Designing a minibinder for a DJ-1/PfpI domain protein

The target is a DJ-1/PfpI domain-containing protein from an Acidobacteriota bacterium, and the binder has 64 residues. All structures and effects on binding here come from computation, not experiment.

Target sequence: MKPIKDKCIAILIEELFDDEEVIEPSDRLRKAGATVVFVGPTAPSDYTGLNGRVVSTDQSAGKIKLAEIDAIVIPGGFAPGKMRMRHAMVDLVRDAVEAGKPVAAICHGPQMLISANAVRDRKITCWPSIAIDIKNAGGLYMDRQVIEDHSIITSRKIDDVEAFSDAIIRALTPSSEK

Starting binder: EEELTDEEIFELFADAFQQAVKEGINMKPAFHEFMDEMAKMKNPEERVEFFEKFAERIKAARKA

In silico complex, binder last:
Amino acid sequence: MKPIKDKCIAILIEELFDDEEVIEPSDRLRKAGATVVFVGPTAPSDYTGLNGRVVSTDQSAGKIKLAEIDAIVIPGGFAPGKMRMRHAMVDLVRDAVEAGKPVAAICHGPQMLISANAVRDRKITCWPSIAIDIKNAGGLYMDRQVIEDHSIITSRKIDDVEAFSDAIIRALTPSSEK
Amino acid sequence: EEELTDEEIFELFADAFQQAVKEGINMKPAFHEFMDEMAKMKNPEERVEFFEKFAERIKAARKA
Repeated sequence: MKPIKDKCIAILIEELFDDEEVIEPSDRLRKAGATVVFVGPTAPSDYTGLNGRVVSTDQSAGKIKLAEIDAIVIPGGFAPGKMRMRHAMVDLVRDAVEAGKPVAAICHGPQMLISANAVRDRKITCWPSIAIDIKNAGGLYMDRQVIEDHSIITSRKIDDVEAFSDAIIRALTPSSEK
Repeated sequence: EEELTDEEIFELFADAFQQAVKEGINMKPAFHEFMDEMAKMKNPEERVEFFEKFAERIKAARKA
């Protein structure tokens, strides 16, 4: 069964991403039927993860149209710290949240939600060492495997990737098929 | 008087990580150590000092 066969999901890419947090959700979402596009500051461009995996971007954040994507996934690693200094990347995240589209962030990925001004009064989990940053930005930090609050989906670490991916799939599955 | 901003220090540190990865080093453990240690720092000055020392440690390890 391919519950999300008509969905296009943007996975955000920057240098020094967590290799597994890009590849594992990508594989799981594609298996569920989605088209996955890699979106970075520039495209086509190669970005290299913390363990050497190379991922080429399909589109740049400045050129991709929000109407073309149904959800955003923000992997962790060092990448969110670099990504949050890219106006086009932050704008894409902010715009998706404001449009009510699923935005899923794992590990350090929630740093992008902070930069997009999307965490105030939202239930958020993350890699524990950035929990204080969530709290300082007005978010409601909780230590959970996965949290959904409105359209925002968050998880803590790669161990949570199955629950993380399942939540994204559920958020994109048409109500008539749940 | 010529203090680097947090962003500039972060960029220097990211460059050191990226170079180590290009040399074939799995930097995921070092990244986790770095972030966990940063969370223990109490003020901006400690973070800047830690950034600089950690970046030098990475550079030294690459030369060994």

The binder presents two helices. On the first, Phe10, Phe13, Ala14 and Phe17 gather around target Phe78, while Glu11 forms a salt bridge with target Lys82. On the second, Met27 shares a backbone hydrogen bond with target Leu50, Lys28 pairs with target Asp18 and Glu20, Phe31 lies against target Phe78 and His108, and His32 and Asp36 meet target Trp127. This design is the first lead, and each mutant is made from and compared with the current lead.

Problem. What does Phe31Ala do in the second helix?

Solution. The modelled interaction gets weaker. Phe31 touches target Leu50, Gly77, Phe78 and His108, whereas alanine reaches only Leu50. Binder Met35 picks up Gly77 and Phe78, but apparently cannot replace the ring.

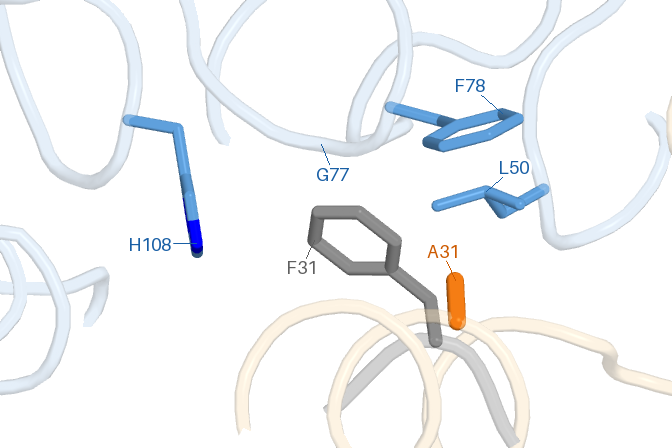
Phe31Ala near target Leu50, Gly77, Phe78 and His108, with the old side chain gray, the new one orange and target residues blue. These views use one predicted model apiece and draw its polar contacts as dashes; the discussion ignores those that don't recur across predictions.

Problem. How does Glu11Leu/His32Phe, one substitution in each helix, fare?

Solution. The modelled interaction strengthens, and this mutant becomes the current lead. Leu11 gives up the salt bridge to target Lys82 but still touches Met85. Phe32 keeps target Trp127 and adds Cys107 and His108. Broader nonpolar packing plausibly helps, though neither substitution is tested alone.

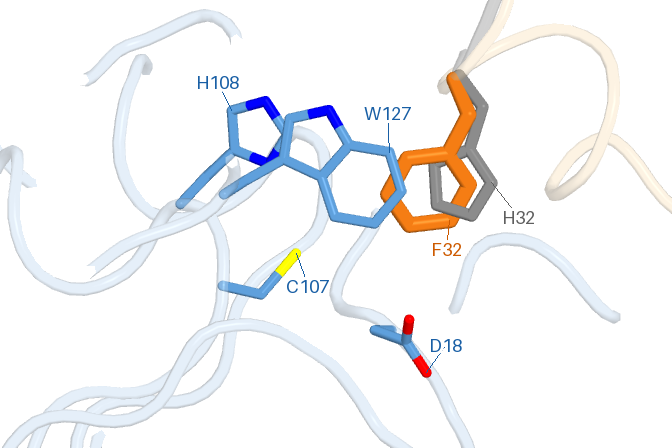
His32Phe beside target Cys107, His108 and Trp127.

Problem. What follows from Leu11Val/Phe31Tyr/Asp36Glu, spread over both helices?

Solution. The modelled interaction becomes far weaker, with no reliable placement of the binder. In the lead, these positions meet target Met85, the Phe78 patch, and Trp127 and Ser129, respectively. Any of the substitutions could be responsible.

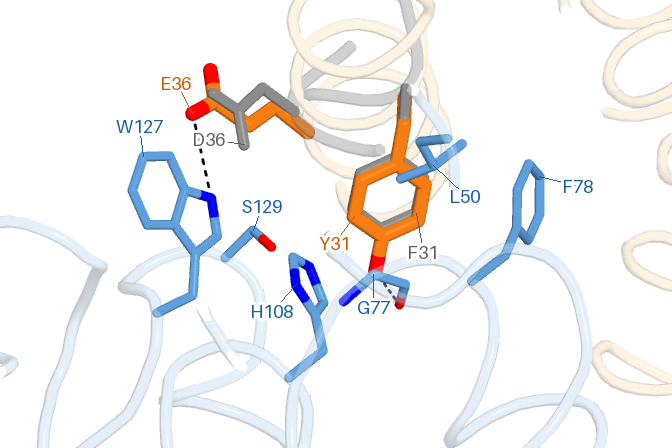
Phe31Tyr and Asp36Glu with target Phe78, His108, Trp127 and Ser129.

Problem. What happens with an isoleucine in each helix, Phe17Ile/Met27Ile?

Solution. A much weaker modelled interaction results, and the binder's position is uncertain. Phe17 had touched target Leu16 and Phe78. Branching near the backbone at 27 might disturb its hydrogen bond to target Leu50, but that is conjecture.

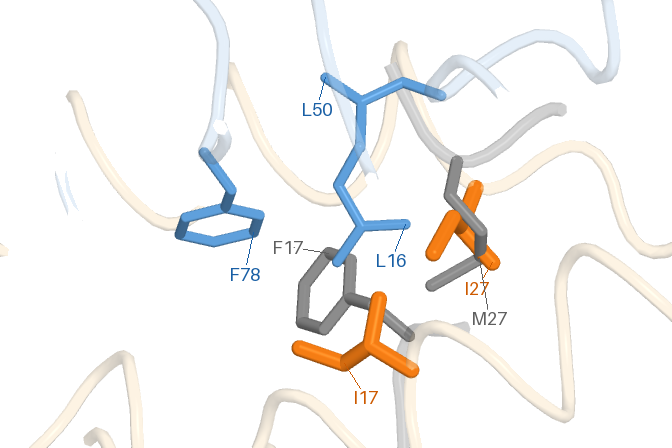
Phe17Ile and Met27Ile near target Leu16, Leu50 and Phe78.

Problem. How does Glu7Asn/Phe31Trp/Asp36Glu change the two helices' hold?

Solution. The modelled interaction weakens greatly. Trp31 keeps the old ring's partners, but neighbouring Phe32 loses target Cys107 and His108, perhaps through crowding. Glu36 lacks aspartate's hydrogen bonds, and Asn7 only grazes target Met85. New contacts along the first helix evidently do not compensate.

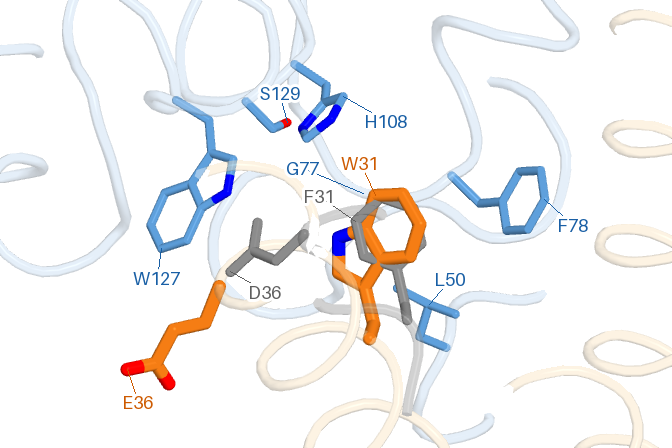
Phe31Trp and Asp36Glu with target Phe78, His108, Trp127 and Ser129.

Problem. What about Phe13Lys in the first helix with Phe31Tyr in the second?

Solution. The modelled interaction is far weaker, and no dependable pose emerges. Phe13 had only brushed target Phe78. Both Tyr31 mutants fare badly, suggesting that a hydroxyl fits poorly here, although other substitutions accompany it each time.

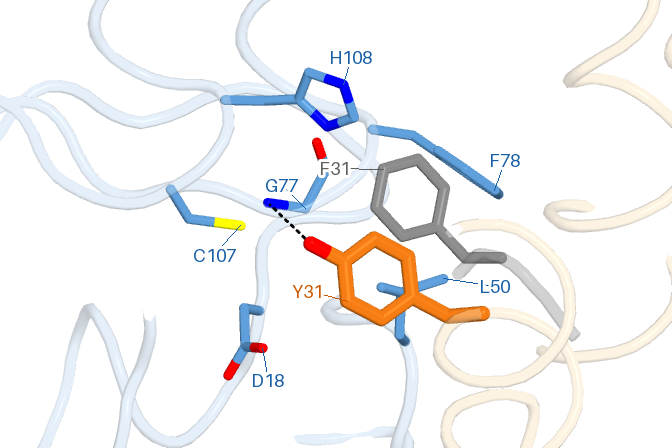
Phe31Tyr among target Leu50, Gly77, Phe78 and His108.

Problem. What comes of Phe10Tyr/Asn26Leu, in the first helix and the connecting loop?

Solution. The modelled interaction weakens sharply, leaving the pose unresolved. The lead has Phe10 against target Phe78, Gly81, Lys82 and Met85, and Asn26 against target Asn51. Either the added hydroxyl or the greasier loop could be at fault.

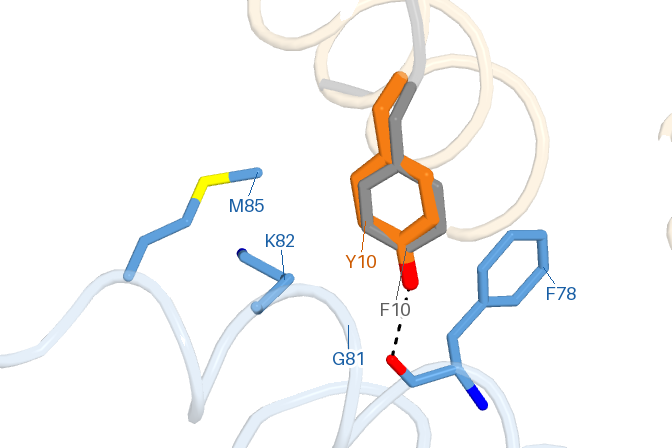
Phe10Tyr near target Phe78, Gly81, Lys82 and Met85.

Problem. What is the effect of Asp36Gln in the second helix?

Solution. The modelled interaction gets weaker. Aspartate hydrogen-bonds to target Trp127 and Ser129, while the longer, neutral glutamine makes no lasting contact.

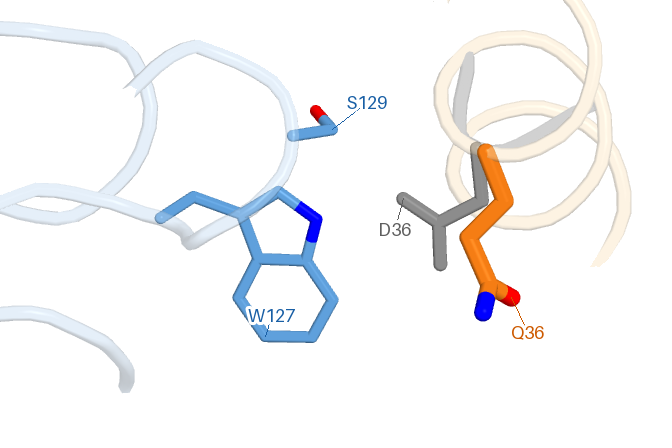
Asp36Gln beside target Trp127 and Ser129.

Problem. And Asp36Leu at the same position?

Solution. Again the modelled interaction weakens. Leucine's side chain cannot hydrogen-bond and finds no steady partner. With glutamate and glutamine also losing these bonds, the site seems to want both aspartate's short reach and its carboxylate.

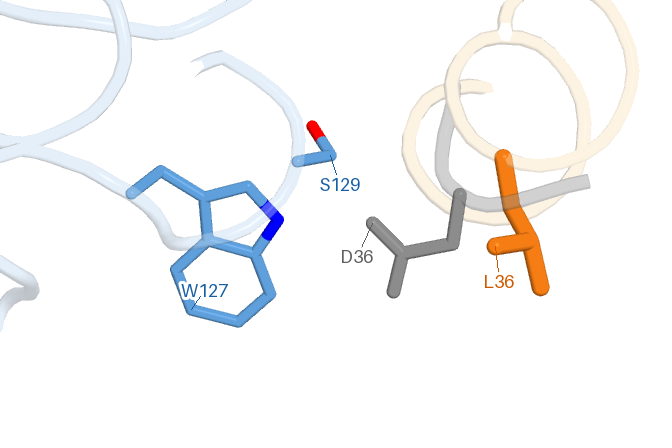
Asp36Leu beside target Trp127 and Ser129.

Problem. How does Phe17Tyr/Phe32Met, altering a ring on each helix, perform?

Solution. The modelled interaction is much weaker, without a trustworthy pose. Methionine removes the ring that lay against target Cys107, His108 and Trp127, and tyrosine adds a hydroxyl near target Leu16 and Phe78. Their effects cannot be separated.

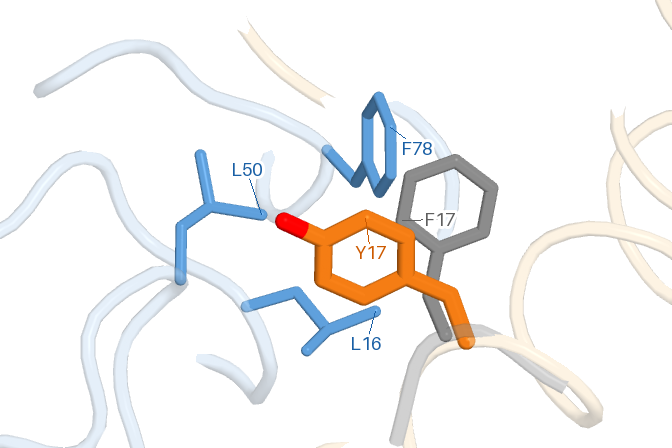
Phe17Tyr near target Leu16, Leu50 and Phe78.

Problem. What does Phe17Thr alone do in the first helix?

Solution. The modelled interaction gets stronger, so Thr17 joins the current lead. Threonine still touches target Leu16 and Phe78. Binder Phe13 now settles against Phe78, while Phe34 leaves it and Gln18 loses its packing against target Glu15. A smaller residue may let the helix seat better, though the contacts do not clearly explain the gain.

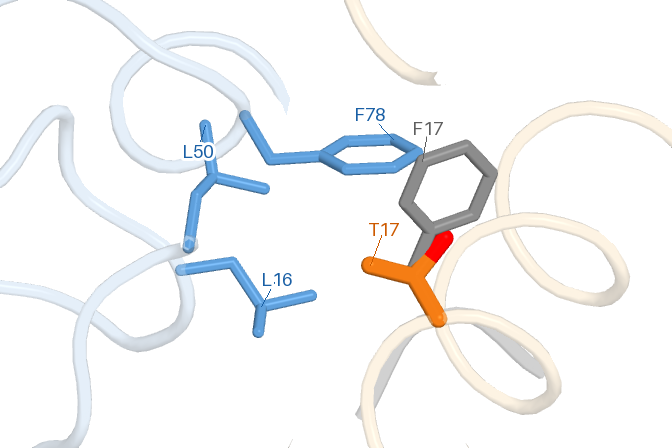
Phe17Thr near target Leu16, Leu50 and Phe78.

Problem. One helical turn away, what does Ala14Ile do?

Solution. It weakens the modelled interaction. Isoleucine adds target Leu16 and Lys82 to alanine's contact with Phe78, but binder Phe10 loses Gly81 and Lys82, and Thr17 loses Phe78. The extra bulk seems to prop its neighbours away.

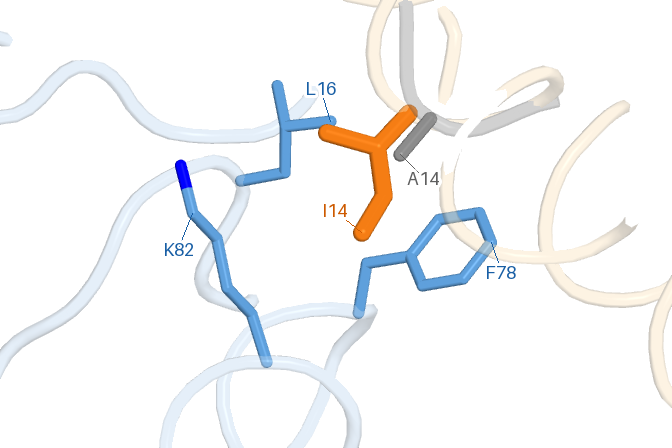
Ala14Ile among target Leu16, Phe78 and Lys82.

Problem. How does Gln18Leu/Asn26Lys, in the first helix and the loop, compare?

Solution. The modelled interaction is weaker. Leu18 touches target Glu15 and Leu16 but loses glutamine's hydrogen bond to Glu15. Lys26 stays against target Asn51, which gains backbone hydrogen bonds with binder Met27 and Lys28. The lost Glu15 bond may outweigh these.

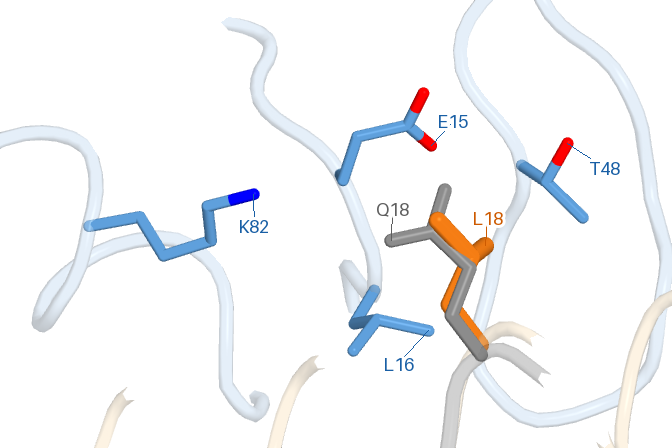
Gln18Leu near target Glu15, Leu16 and Lys82.

Problem. What results from Thr17Trp/Asn26Phe/Ala39Ser, spanning both helices and the loop?

Solution. The modelled interaction becomes far weaker, and the binder cannot be placed reliably. Large rings may crowd target Leu16 and Phe78 from position 17, or Asn51 from position 26. Ala39 had only skimmed target Ser129. No single cause is established.

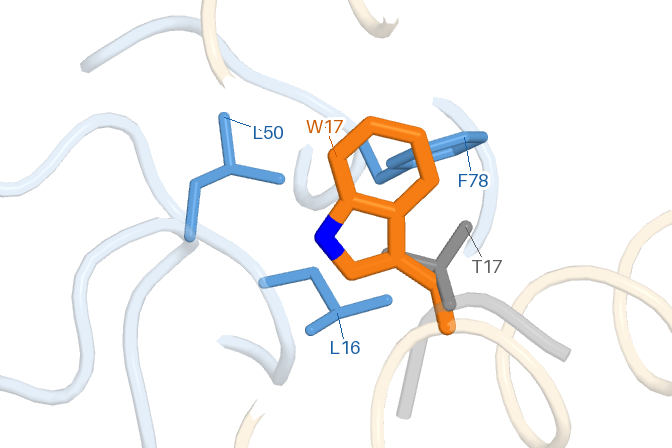
Thr17Trp near target Leu16, Leu50 and Phe78.

Problem. What does Glu2Pro/Asn26Lys/Lys28Arg do, at the N-terminus, the loop and the start of the second helix?

Solution. The modelled interaction gets stronger, making this the current lead. Position 2 has no steady contact before or after, and Lys26 keeps touching target Asn51. Arg28 retains the salt bridge to target Asp18 but not Glu20. Backbone hydrogen bonds from binder residues 27 and 28 to Asn51 appear, as in the earlier Lys26 mutant. They may help, but credit belongs to the combination.

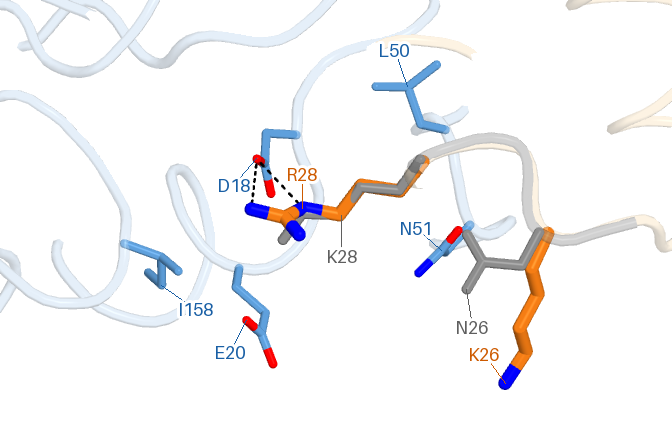
Asn26Lys and Lys28Arg near target Asp18, Glu20 and Asn51.

Problem. How does Phe10Glu/Ala14Ile affect the first helix?

Solution. A weaker modelled interaction follows. Glu10 gives up the ring's broad contact and only grazes target Phe78. Ile14 touches Phe78, but binder Thr17 loses it, as with Ala14Ile alone, and Leu11 leaves target Met85.

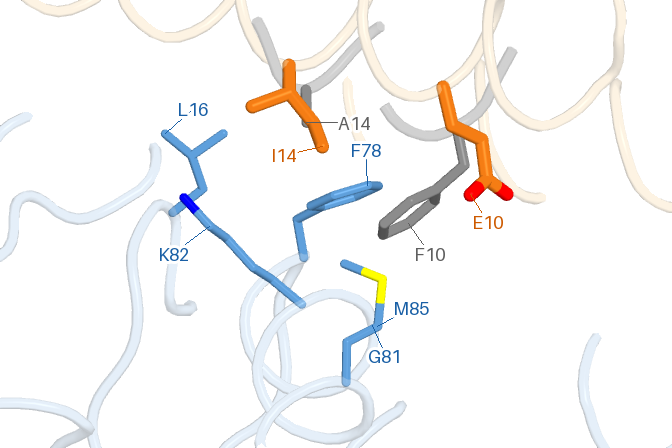
Phe10Glu and Ala14Ile near target Phe78, Gly81, Lys82 and Met85.

Problem. What about Phe10Glu/Gln18Leu, also in the first helix?

Solution. The modelled interaction is about unchanged, and the current lead stays. Glu10 keeps only target Phe78 and Leu18 only target Leu16, while binder Leu11, Phe13 and Thr17 lose contacts. These losses leave the outcome unexplained, but it suggests that Phe10 is not indispensable.

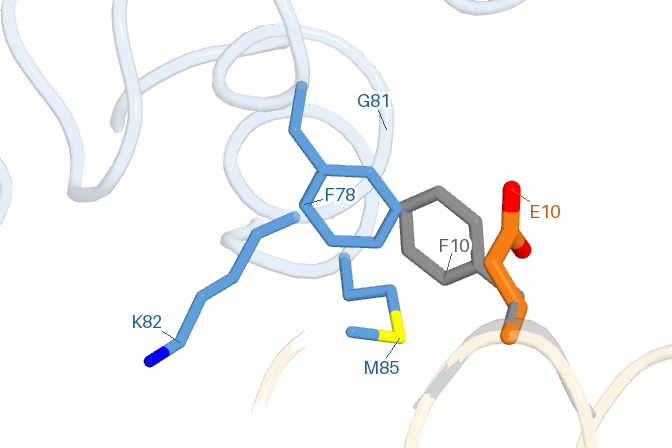
Phe10Glu near target Phe78, Gly81, Lys82 and Met85.

The best design overall carries Glu2Pro/Glu11Leu/Phe17Thr/Asn26Lys/Lys28Arg/His32Phe. Its modelled interaction is far stronger than the starting design's, and its interface is predicted with confidence.

Final binder: EPELTDEEIFLLFADATQQAVKEGIKMRPAFFEFMDEMAKMKNPEERVEFFEKFAERIKAARKA

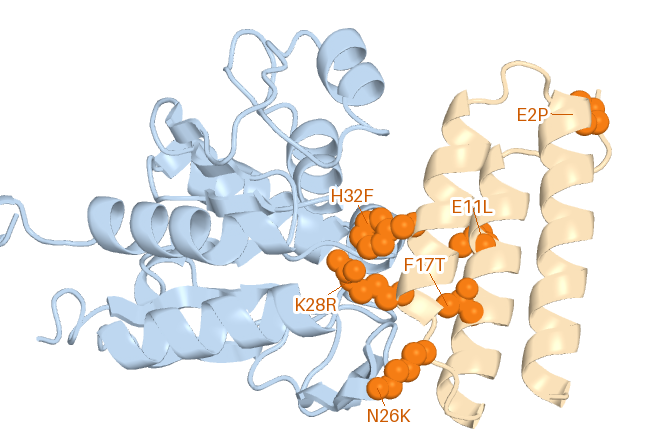
The final complex, with the target pale blue, the binder pale orange and side chains that differ from the start as orange spheres.

The predictions favor a binder that surrounds target Phe78 without crowding it: phenylalanine at binder position 31, alanine at 14 and threonine at 17. Phe10 and Leu11 cover target Met85, though that end appears more negotiable. Aspartate is preferred at 36 for hydrogen bonds to target Trp127 and Ser129. With support only from combined substitutions, the predictions also favor Phe32 against target Cys107, His108 and Trp127, and Lys26 with Arg28, where the binder backbone meets target Leu50 and Asn51 and a positive charge faces Asp18.

They argue against alanine at 31, isoleucine at 14, and glutamine or leucine at 36. Tyrosine at 10, tyrosine or tryptophan at 17 or 31, isoleucine at 17 or 27, glutamate at 36 and hydrophobic residues at 26 also look risky, although each appears only alongside other substitutions.